Scientist: The target is nitrilotriacetate monooxygenase from Hyphomicrobiales, possibly just one domain of it.

Target sequence: MPPATPPLSEALPFDAAEFRAAMRNVPGTVSIVTTGQAPFRHGLTLTAGCSLSAAPPSVLVCVNRSAGAHDTILSSGAFCWNILGVEHLDLALKFSGQDGSKGDVRFADGVWCDLTTGAPSLIGAVCSFDCRVVNAYSESSHTIFTGEVVAQTTRGRGEPLVYMDGSFAALTAL

Starting binder: MKRLPDNVSREEFKEFLKEELPDFSEEEIEELVRKLWPMFQAVKKGGDEIKVVLEYDGKRVSFSPEKDGNEQEVTIEVK

Backbone model:
């Protein structure tokens, strides 16, 4: 006998305001995802990234489909995931759109180079992961890009920049 | 592991890479200089250790400069 499940279109969506309020309690690692090559580079500050697998080494990032970087990641097949340190607060604000800049002009701040894919890598990031896109899965407002790591940088000190409850913060060890 | 003065020129850095990577072509060395020279300069200015691992032409290159006074200790590995 088929289950008597009502159609999803008749159900009210969960309260977005309650969801957003709860999410303020979830700390995020501040990063910049970057793609493209000069003079057509794009980058976007985000907290929606994480490791996916160690075999093969891979990560994922969730990118708003309306972001300038989105289509360039898709067409280039590459992105770099740059983990920011506490000293990169101004860069994080710029790449979130604070000054209204978009595209390649954002890269006037920071020091950037490419590694293997051509995507910009932030010199001095806590770490950077240079990735070839393996899959792109679009859902709602965002695309999940999975990437296989083909180059990386690490620095000798951590000190990552964190975002929680509307504020940027540093970590203190227990 | 080799030691380089912190104030080497870009040309001296290129010659260092040629010496350490004898199986790489002139064109390959130029590309590596373009990628790695900014990392060497960043360690000079900021003092942070930086390790770079990249795949290049089917090879894995690891480059790890670390500041030590007026010099940098540089480890380069190819696999």
């Amino acid at each position: 006998m088929p289950p008597a499940t009502p159609p999803l279109s008749e159900a009210l969506p969960f309260d977005a305001a309650e969801f957003r309020a709860a999410m303020r309690n979830v700390p995020g690692t501040v990063s910049i995802v970057t793609t493209g090559q000069a003079p057509f580079r794009h980058g976007l500050t985000l907290t929606a990234g994480c490791s996916l697998s160690a075999a093969p080494p891979s990560v994922l990032v969730c990118v708003n489909r309306s972001a300038g970087a989105h289509d360039t990641i898709l067409s280039s097949g590459a992105f770099c995931w740059n983990i920011l340190g506490v000293e990169h607060l101004d860069l994080a604000l710029k790449f979130s759109g604070q000054d209204g800049s978009k595209g390649d002009v954002r890269f006037a701040d920071g020091v950037w180079c490419d590694l293997t894919t051509g995507a910009p890598s932030l010199i001095g990031a806590v770490c950077s992961f240079d990735c070839r896109v393996v899959n792109a899965y679009s859902e709602s407002s965002h695309t999940i890009f999975t990437g296989e790591v083909v180059a990386q940088t690490t620095r000798g000190r951590g000190e990552p920049l964190v975002y929680m409850d509307g504020s940027f913060a540093a970590l203190t060890a227990l | 592991m080799k030691r380089l003065p912190d104030n080497v020129s870009r040309e001296e850095f290129k010659e260092f890479l040629k010496e350490e990577l004898p199986d790489f072509s002139e064109e390959e060395i130029e590309e590596l200089v373009r990628k790695l020279w900014p990392m060497f300069q960043a360690v000079k200015k900021g003092g942070d250790e930086i390790k770079v691992v990249l795949e290049y032409d089917g090879k894995r290159v690891s480059f790890s400069p670390e500041k030590d006074g007026n010099e940098q200790e540089v480890t380069i590995e190819v696999k």

Colleague: All structures and binding changes here are a computational model's predictions, not observations.

Scientist: Binder Lys35, in helix 2, forms a salt bridge with target Asp114, packs against Leu115 and hydrogen-bonds to its backbone. Does K35W tend to improve or spoil binding?

Colleague: It is predicted to spoil it badly. Tryptophan keeps the Leu115 contacts but loses the salt bridge, and binder Glu55 loses its hydrogen bond to target Thr116. The acidic Asp114 probably favors a positive partner. The starting design remains our template, the best so far.

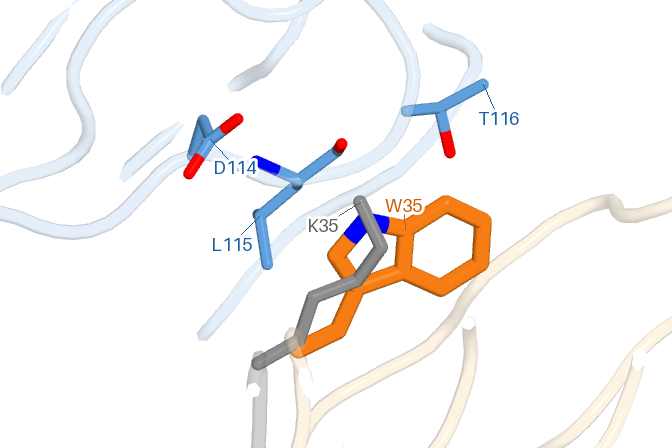
K35W with target Asp114, Leu115 and Thr116, showing the old side chain in gray, the new in orange and target residues in blue. The close-ups each come from a single predicted structure, whose polar contacts are dashed; the discussion ignores those that don't recur across predictions.

Scientist: Binder Leu54, in strand 2, rests against target Ala151. How would L54M change the interaction?

Colleague: It would strengthen it, the model predicts. Methionine touches both Ala151 and Leu115 on the target, and binder Glu55 now packs against target Val150. A longer, flexible side chain probably spans this hydrophobic patch better. This mutant becomes the template.

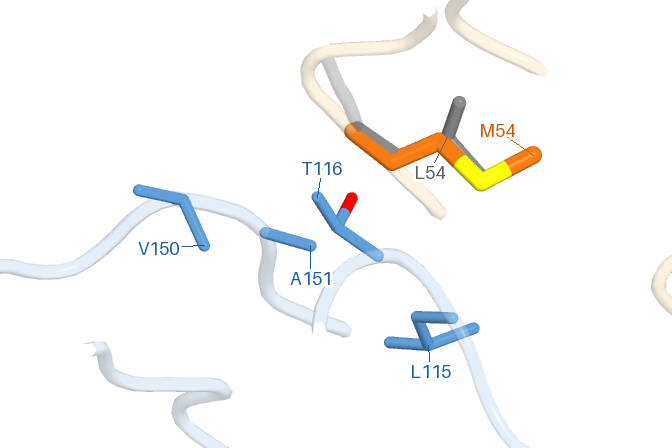
L54M with target Leu115, Thr116, Val150 and Ala151.

Scientist: Binder Asp57 sits in a loop, with no lasting target contact. Does D57N make the binder less effective?

Colleague: No, more effective, as modelled. Asparagine removes a negative charge but makes no lasting contact either, so the contacts don't explain the gain. D57N joins the template.

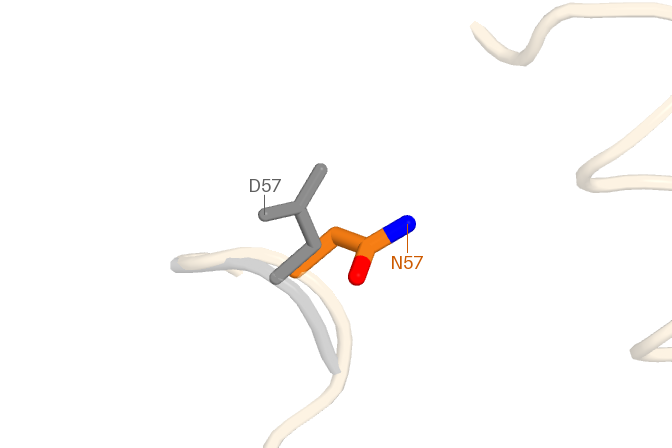
D57N, with no target residue near enough to draw.

Scientist: Binder Met39, in helix 2, leans on target Ile123. What does M39L do to affinity?

Colleague: It leaves predicted affinity about the same. Leucine still meets Ile123. Binder Val52 gains contact with target Leu115, while binder Pro38 loses contact with Ile123. Either hydrophobic side chain seems adequate, and the template keeps methionine.

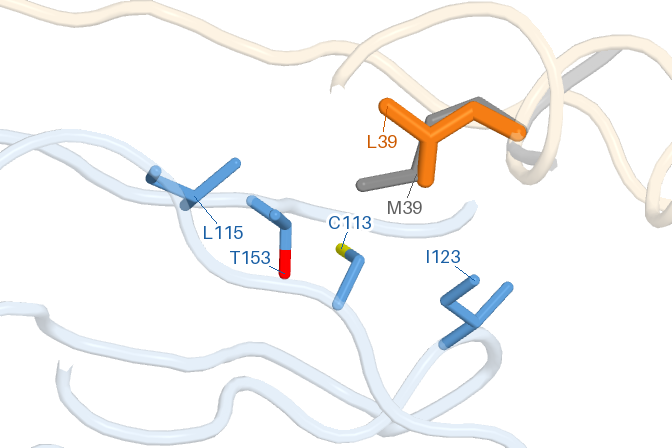
M39L with target Cys113, Leu115, Ile123 and Thr153.

Scientist: Take M39I, K51E and E55P together. Binder Met39 touches target Ile123. In strand 2, binder Lys51 and Glu55 pair backbone to backbone with target Thr154 and Val150, respectively. Glu55 also packs against Val150 and hydrogen-bonds through its backbone to target Thr116. Do these substitutions help or hurt?

Colleague: They hurt predicted binding severely. Ile39 and Glu51 preserve their contacts, but Pro55 merely rests against Thr116, without the hydrogen bonds. Binder Met54 loses target Ala151, and binder Glu31 lies near the like-charged target Asp114. Proline has no backbone NH for strand pairing, making it the likeliest cause, though this mutant doesn't isolate it. The template stands.

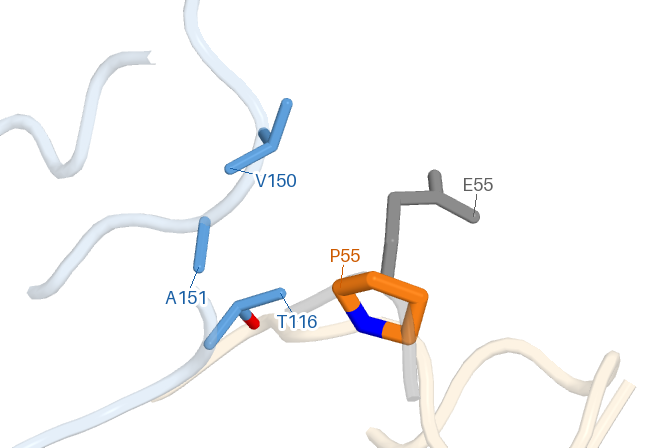
E55P with target Thr116, Val150 and Ala151.

Scientist: Binder Met54 lies against target Leu115 and Ala151. How would M54E change the interaction?

Colleague: It would greatly weaken the modelled interaction. Glutamate keeps Ala151 and hydrogen-bonds to target Thr116, but gives up Leu115. Binder Met39 picks up target Cys113, yet the Lys35 salt bridge, the Pro38 packing and the Glu55 bond to Thr116 all disappear. A charge is probably costly in a patch that accepts leucine and prefers methionine. Met54 stays.

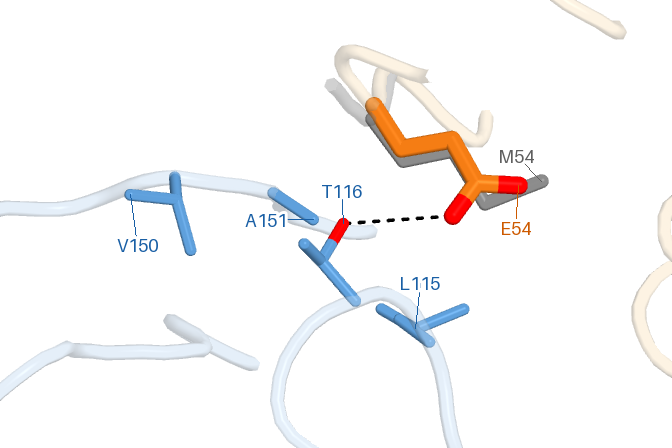
M54E with target Leu115, Thr116, Val150 and Ala151.

Scientist: Consider M39R, V53A and E55Y. Binder Met39 touches target Ile123, binder Val53 pairs with the backbone of target Gln152, and binder Glu55 holds target Thr116 and Val150. Is this mutant less effective at binding?

Colleague: Yes, far less, by prediction. The model cannot place it reliably, so new contacts are unknown. Arginine brings charge to a hydrophobic contact, alanine favors strands less than valine, and tyrosine adds bulk. Any could contribute, and none enters the template.

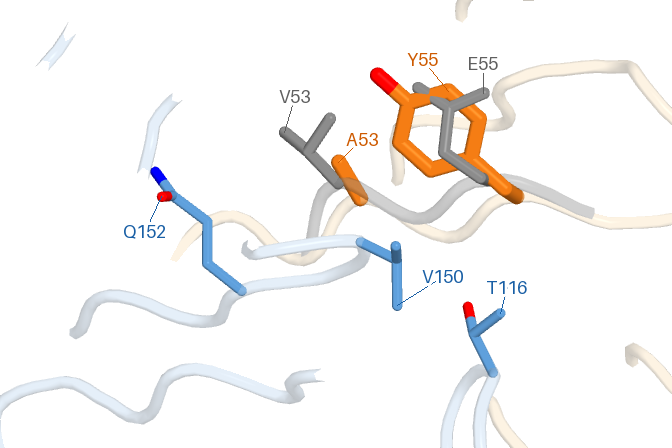
E55Y and V53A laid onto the template's pose, with target Thr116, Val150 and Gln152.

Scientist: In binder helix 2, Pro38 packs against target Ile123 and Ala42 just grazes it. Binder Glu49, in a loop, shares a backbone hydrogen bond with target Gly156. What do P38G, A42E and E49P together do to affinity?

Colleague: They raise the computed affinity. Gly38 hardly reaches Ile123, but Glu42 lies against both Ile123 and Gly124 of the target. Pro49 keeps the backbone bond and adds packing against Gly156, while binder Asp48 gains packing and a salt bridge with target Arg155. Glutamate's reach and a stiffer loop may both help, but the credit can't be divided. All three go into the template.

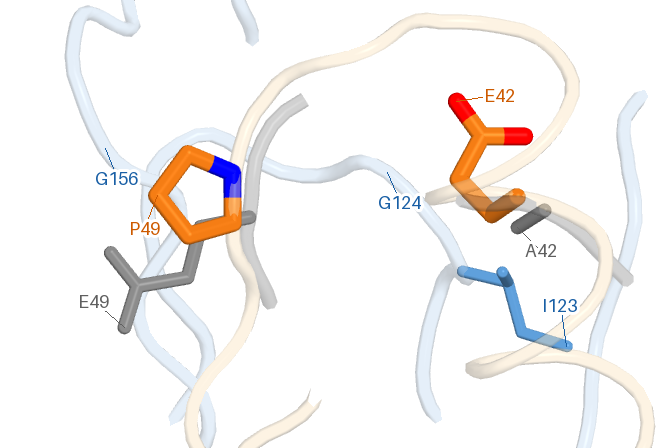
E49P and A42E with target Ile123, Gly124 and Gly156.

Scientist: Binder Lys51 pairs with the backbone of target Thr154. Does K51E alone tend to improve or spoil binding?

Colleague: It seems to do neither in the predictions. Glutamate makes the same bond, and since that uses only the backbone, reversing the charge probably matters little. The template keeps lysine.

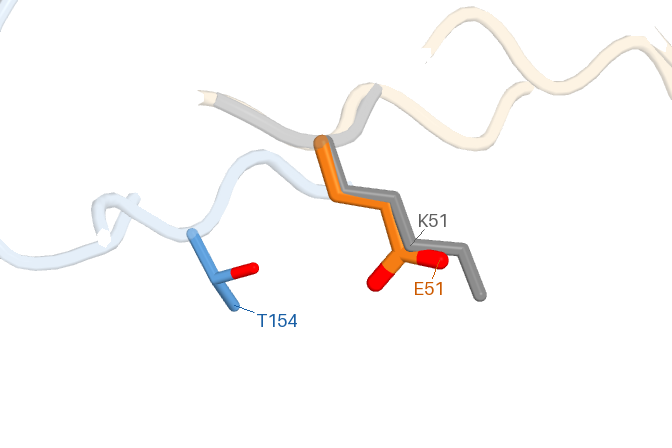
K51E with target Thr154.

Scientist: Binder Lys18, in helix 1, has no persistent target contact, while Met39 and Lys51 meet target Ile123 and Thr154. How would K18R, M39I and K51E change the interaction?

Colleague: They likely wouldn't change predicted binding. Arg18 makes no steady contact, Ile39 and Glu51 retain their partners, and binder Val52 gains target Leu115. The template is unchanged. Tolerance of M39I with K51E also points to E55P as the earlier problem, although the template differed then.

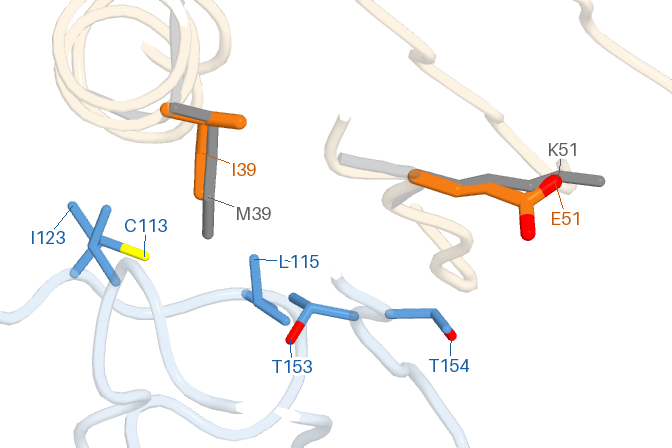
K51E and M39I with target Cys113, Leu115, Ile123, Thr153 and Thr154.

Scientist: Does M39I alone, where binder Met39 meets target Ile123, make the binder less effective?

Colleague: No, it is expected to be about equally effective. Isoleucine keeps that contact, and binder Val52 again reaches target Leu115. Hydrophobic character appears to matter more here than exact shape. Met39 remains.

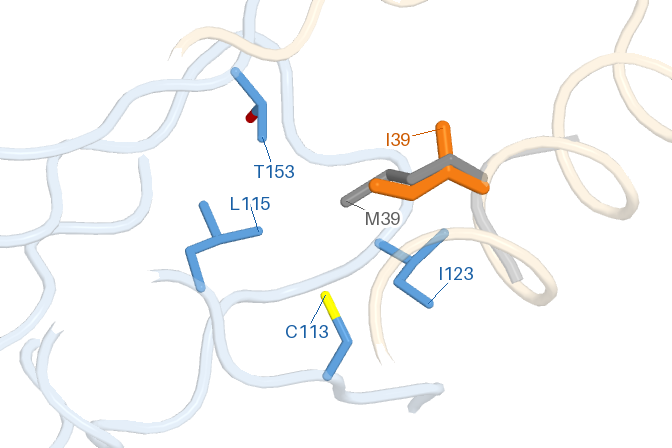
M39I with target Cys113, Leu115, Ile123 and Thr153.

Scientist: Binder Lys79 ends strand 4, without a regular target partner. What does K79Q do to affinity?

Colleague: It leaves modelled affinity essentially alone. Glutamine finds no partner either, presumably being too far from the interface. We keep the template.

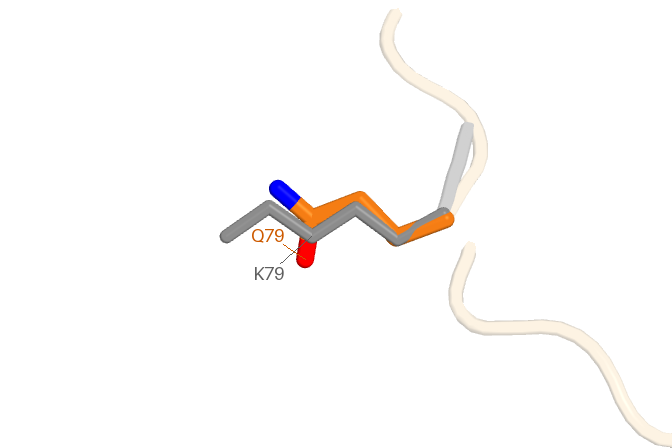
K79Q, with no target residue within drawing range.

Scientist: Binder Glu42 rests on target Ile123 and Gly124. Does E42V tend to improve or spoil binding?

Colleague: It tends to spoil predicted binding. Valine touches Ile123 but not Gly124, and binder Lys35 stops packing against target Leu115. Length may count for more than hydrophobicity here, and valine also suits helices less well. Glu42 stays.

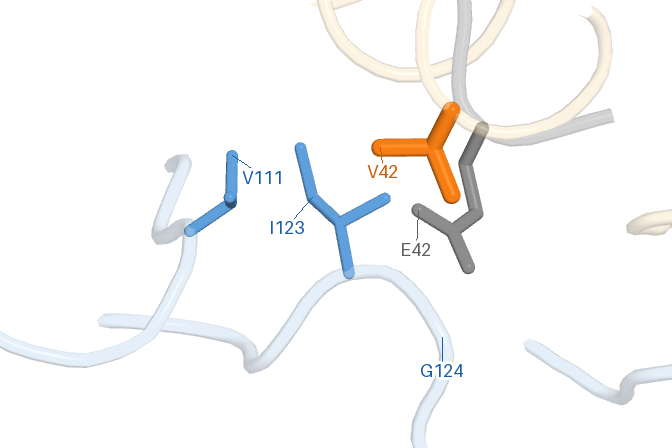
E42V with target Val111, Ile123 and Gly124.

Scientist: Binder Leu17, in helix 1, and Glu73, in strand 4, lack steady target contacts, while Lys51 pairs with target Thr154. How would L17V, K51E and E73I change the interaction?

Colleague: Hardly at all, according to the model. Val17 and Ile73 make no lasting contacts and Glu51 preserves the backbone bond, which probably explains the similar result. The template carries on.

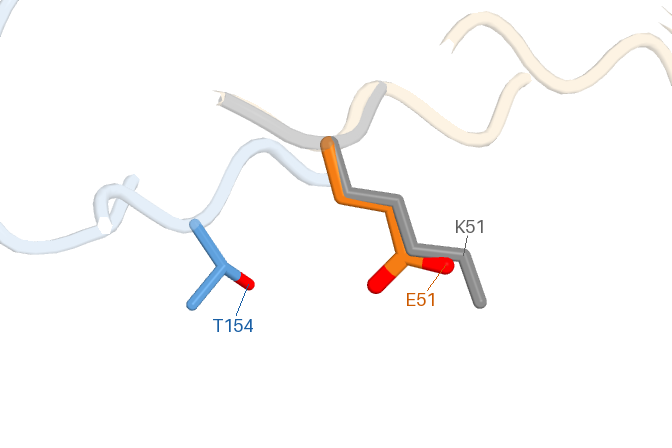
K51E with target Thr154.

Scientist: Binder Val52, in strand 2, sits against target Thr153. Does V52H make the binder less effective?

Colleague: Yes, it is predicted to be much less effective, with no trustworthy bound arrangement to inspect. A bulkier, polar ring may not fit where valine does, and could disturb the strand pairing on either side. Val52 stays.

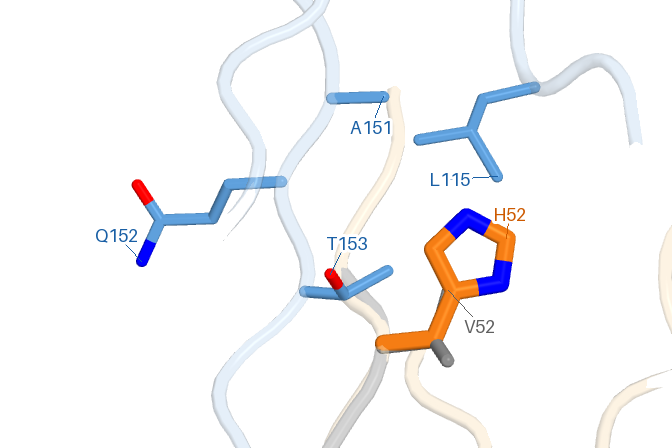
V52H with target Leu115, Ala151, Gln152 and Thr153.

Scientist: Which design is best overall?

Colleague: The template carrying P38G, A42E, E49P, L54M and D57N. It is predicted to bind far better than the starting design, and its interface is modelled with confidence.

Final binder: MKRLPDNVSREEFKEFLKEELPDFSEEEIEELVRKLWGMFQEVKKGGDPIKVVMEYNGKRVSFSPEKDGNEQEVTIEVK

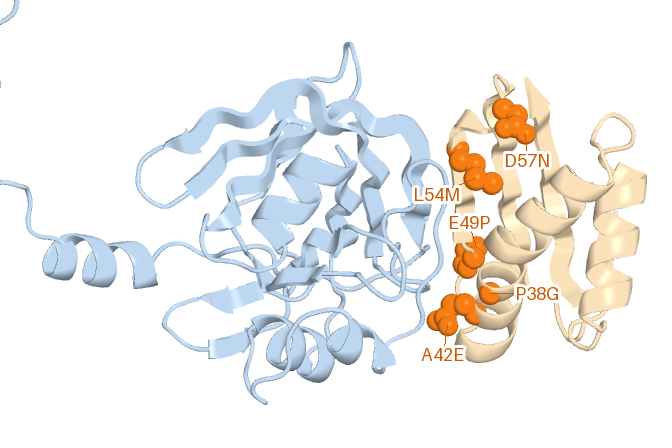
The final complex, with the target pale blue, the binder pale orange and side chains that differ from the start as orange spheres.

Scientist: So what does this target want from a binder?

Colleague: The predictions favor a strand that pairs with the target's own, through backbone bonds from binder positions 49, 51, 53 and 55 to target Gly156, Thr154, Gln152 and Val150. Position 51 accepts either charge. Position 52 favors compact valine against target Thr153, and 54 a long hydrophobic side chain across target Leu115 and Ala151. At one end, binder Asp48 forms a salt bridge with target Arg155, which binder Ile50 also touches. At the other, binder Glu55 bonds to target Thr116 and, in the final model, forms a salt bridge with target Arg132.

Along binder helix 2, they favor positive Arg34 and Lys35 facing target Asp114, methionine, leucine or isoleucine at 39 against target Ile123, and glutamate at 42 reaching target Gly124. Asn57 is favored without an evident reason, and Gly38 and Pro49 only as a set with Glu42.

They argue against tryptophan at binder position 35, valine at 42, histidine at 52, glutamate at 54 and probably proline at 55, where the strand's hydrogen bonds are at stake.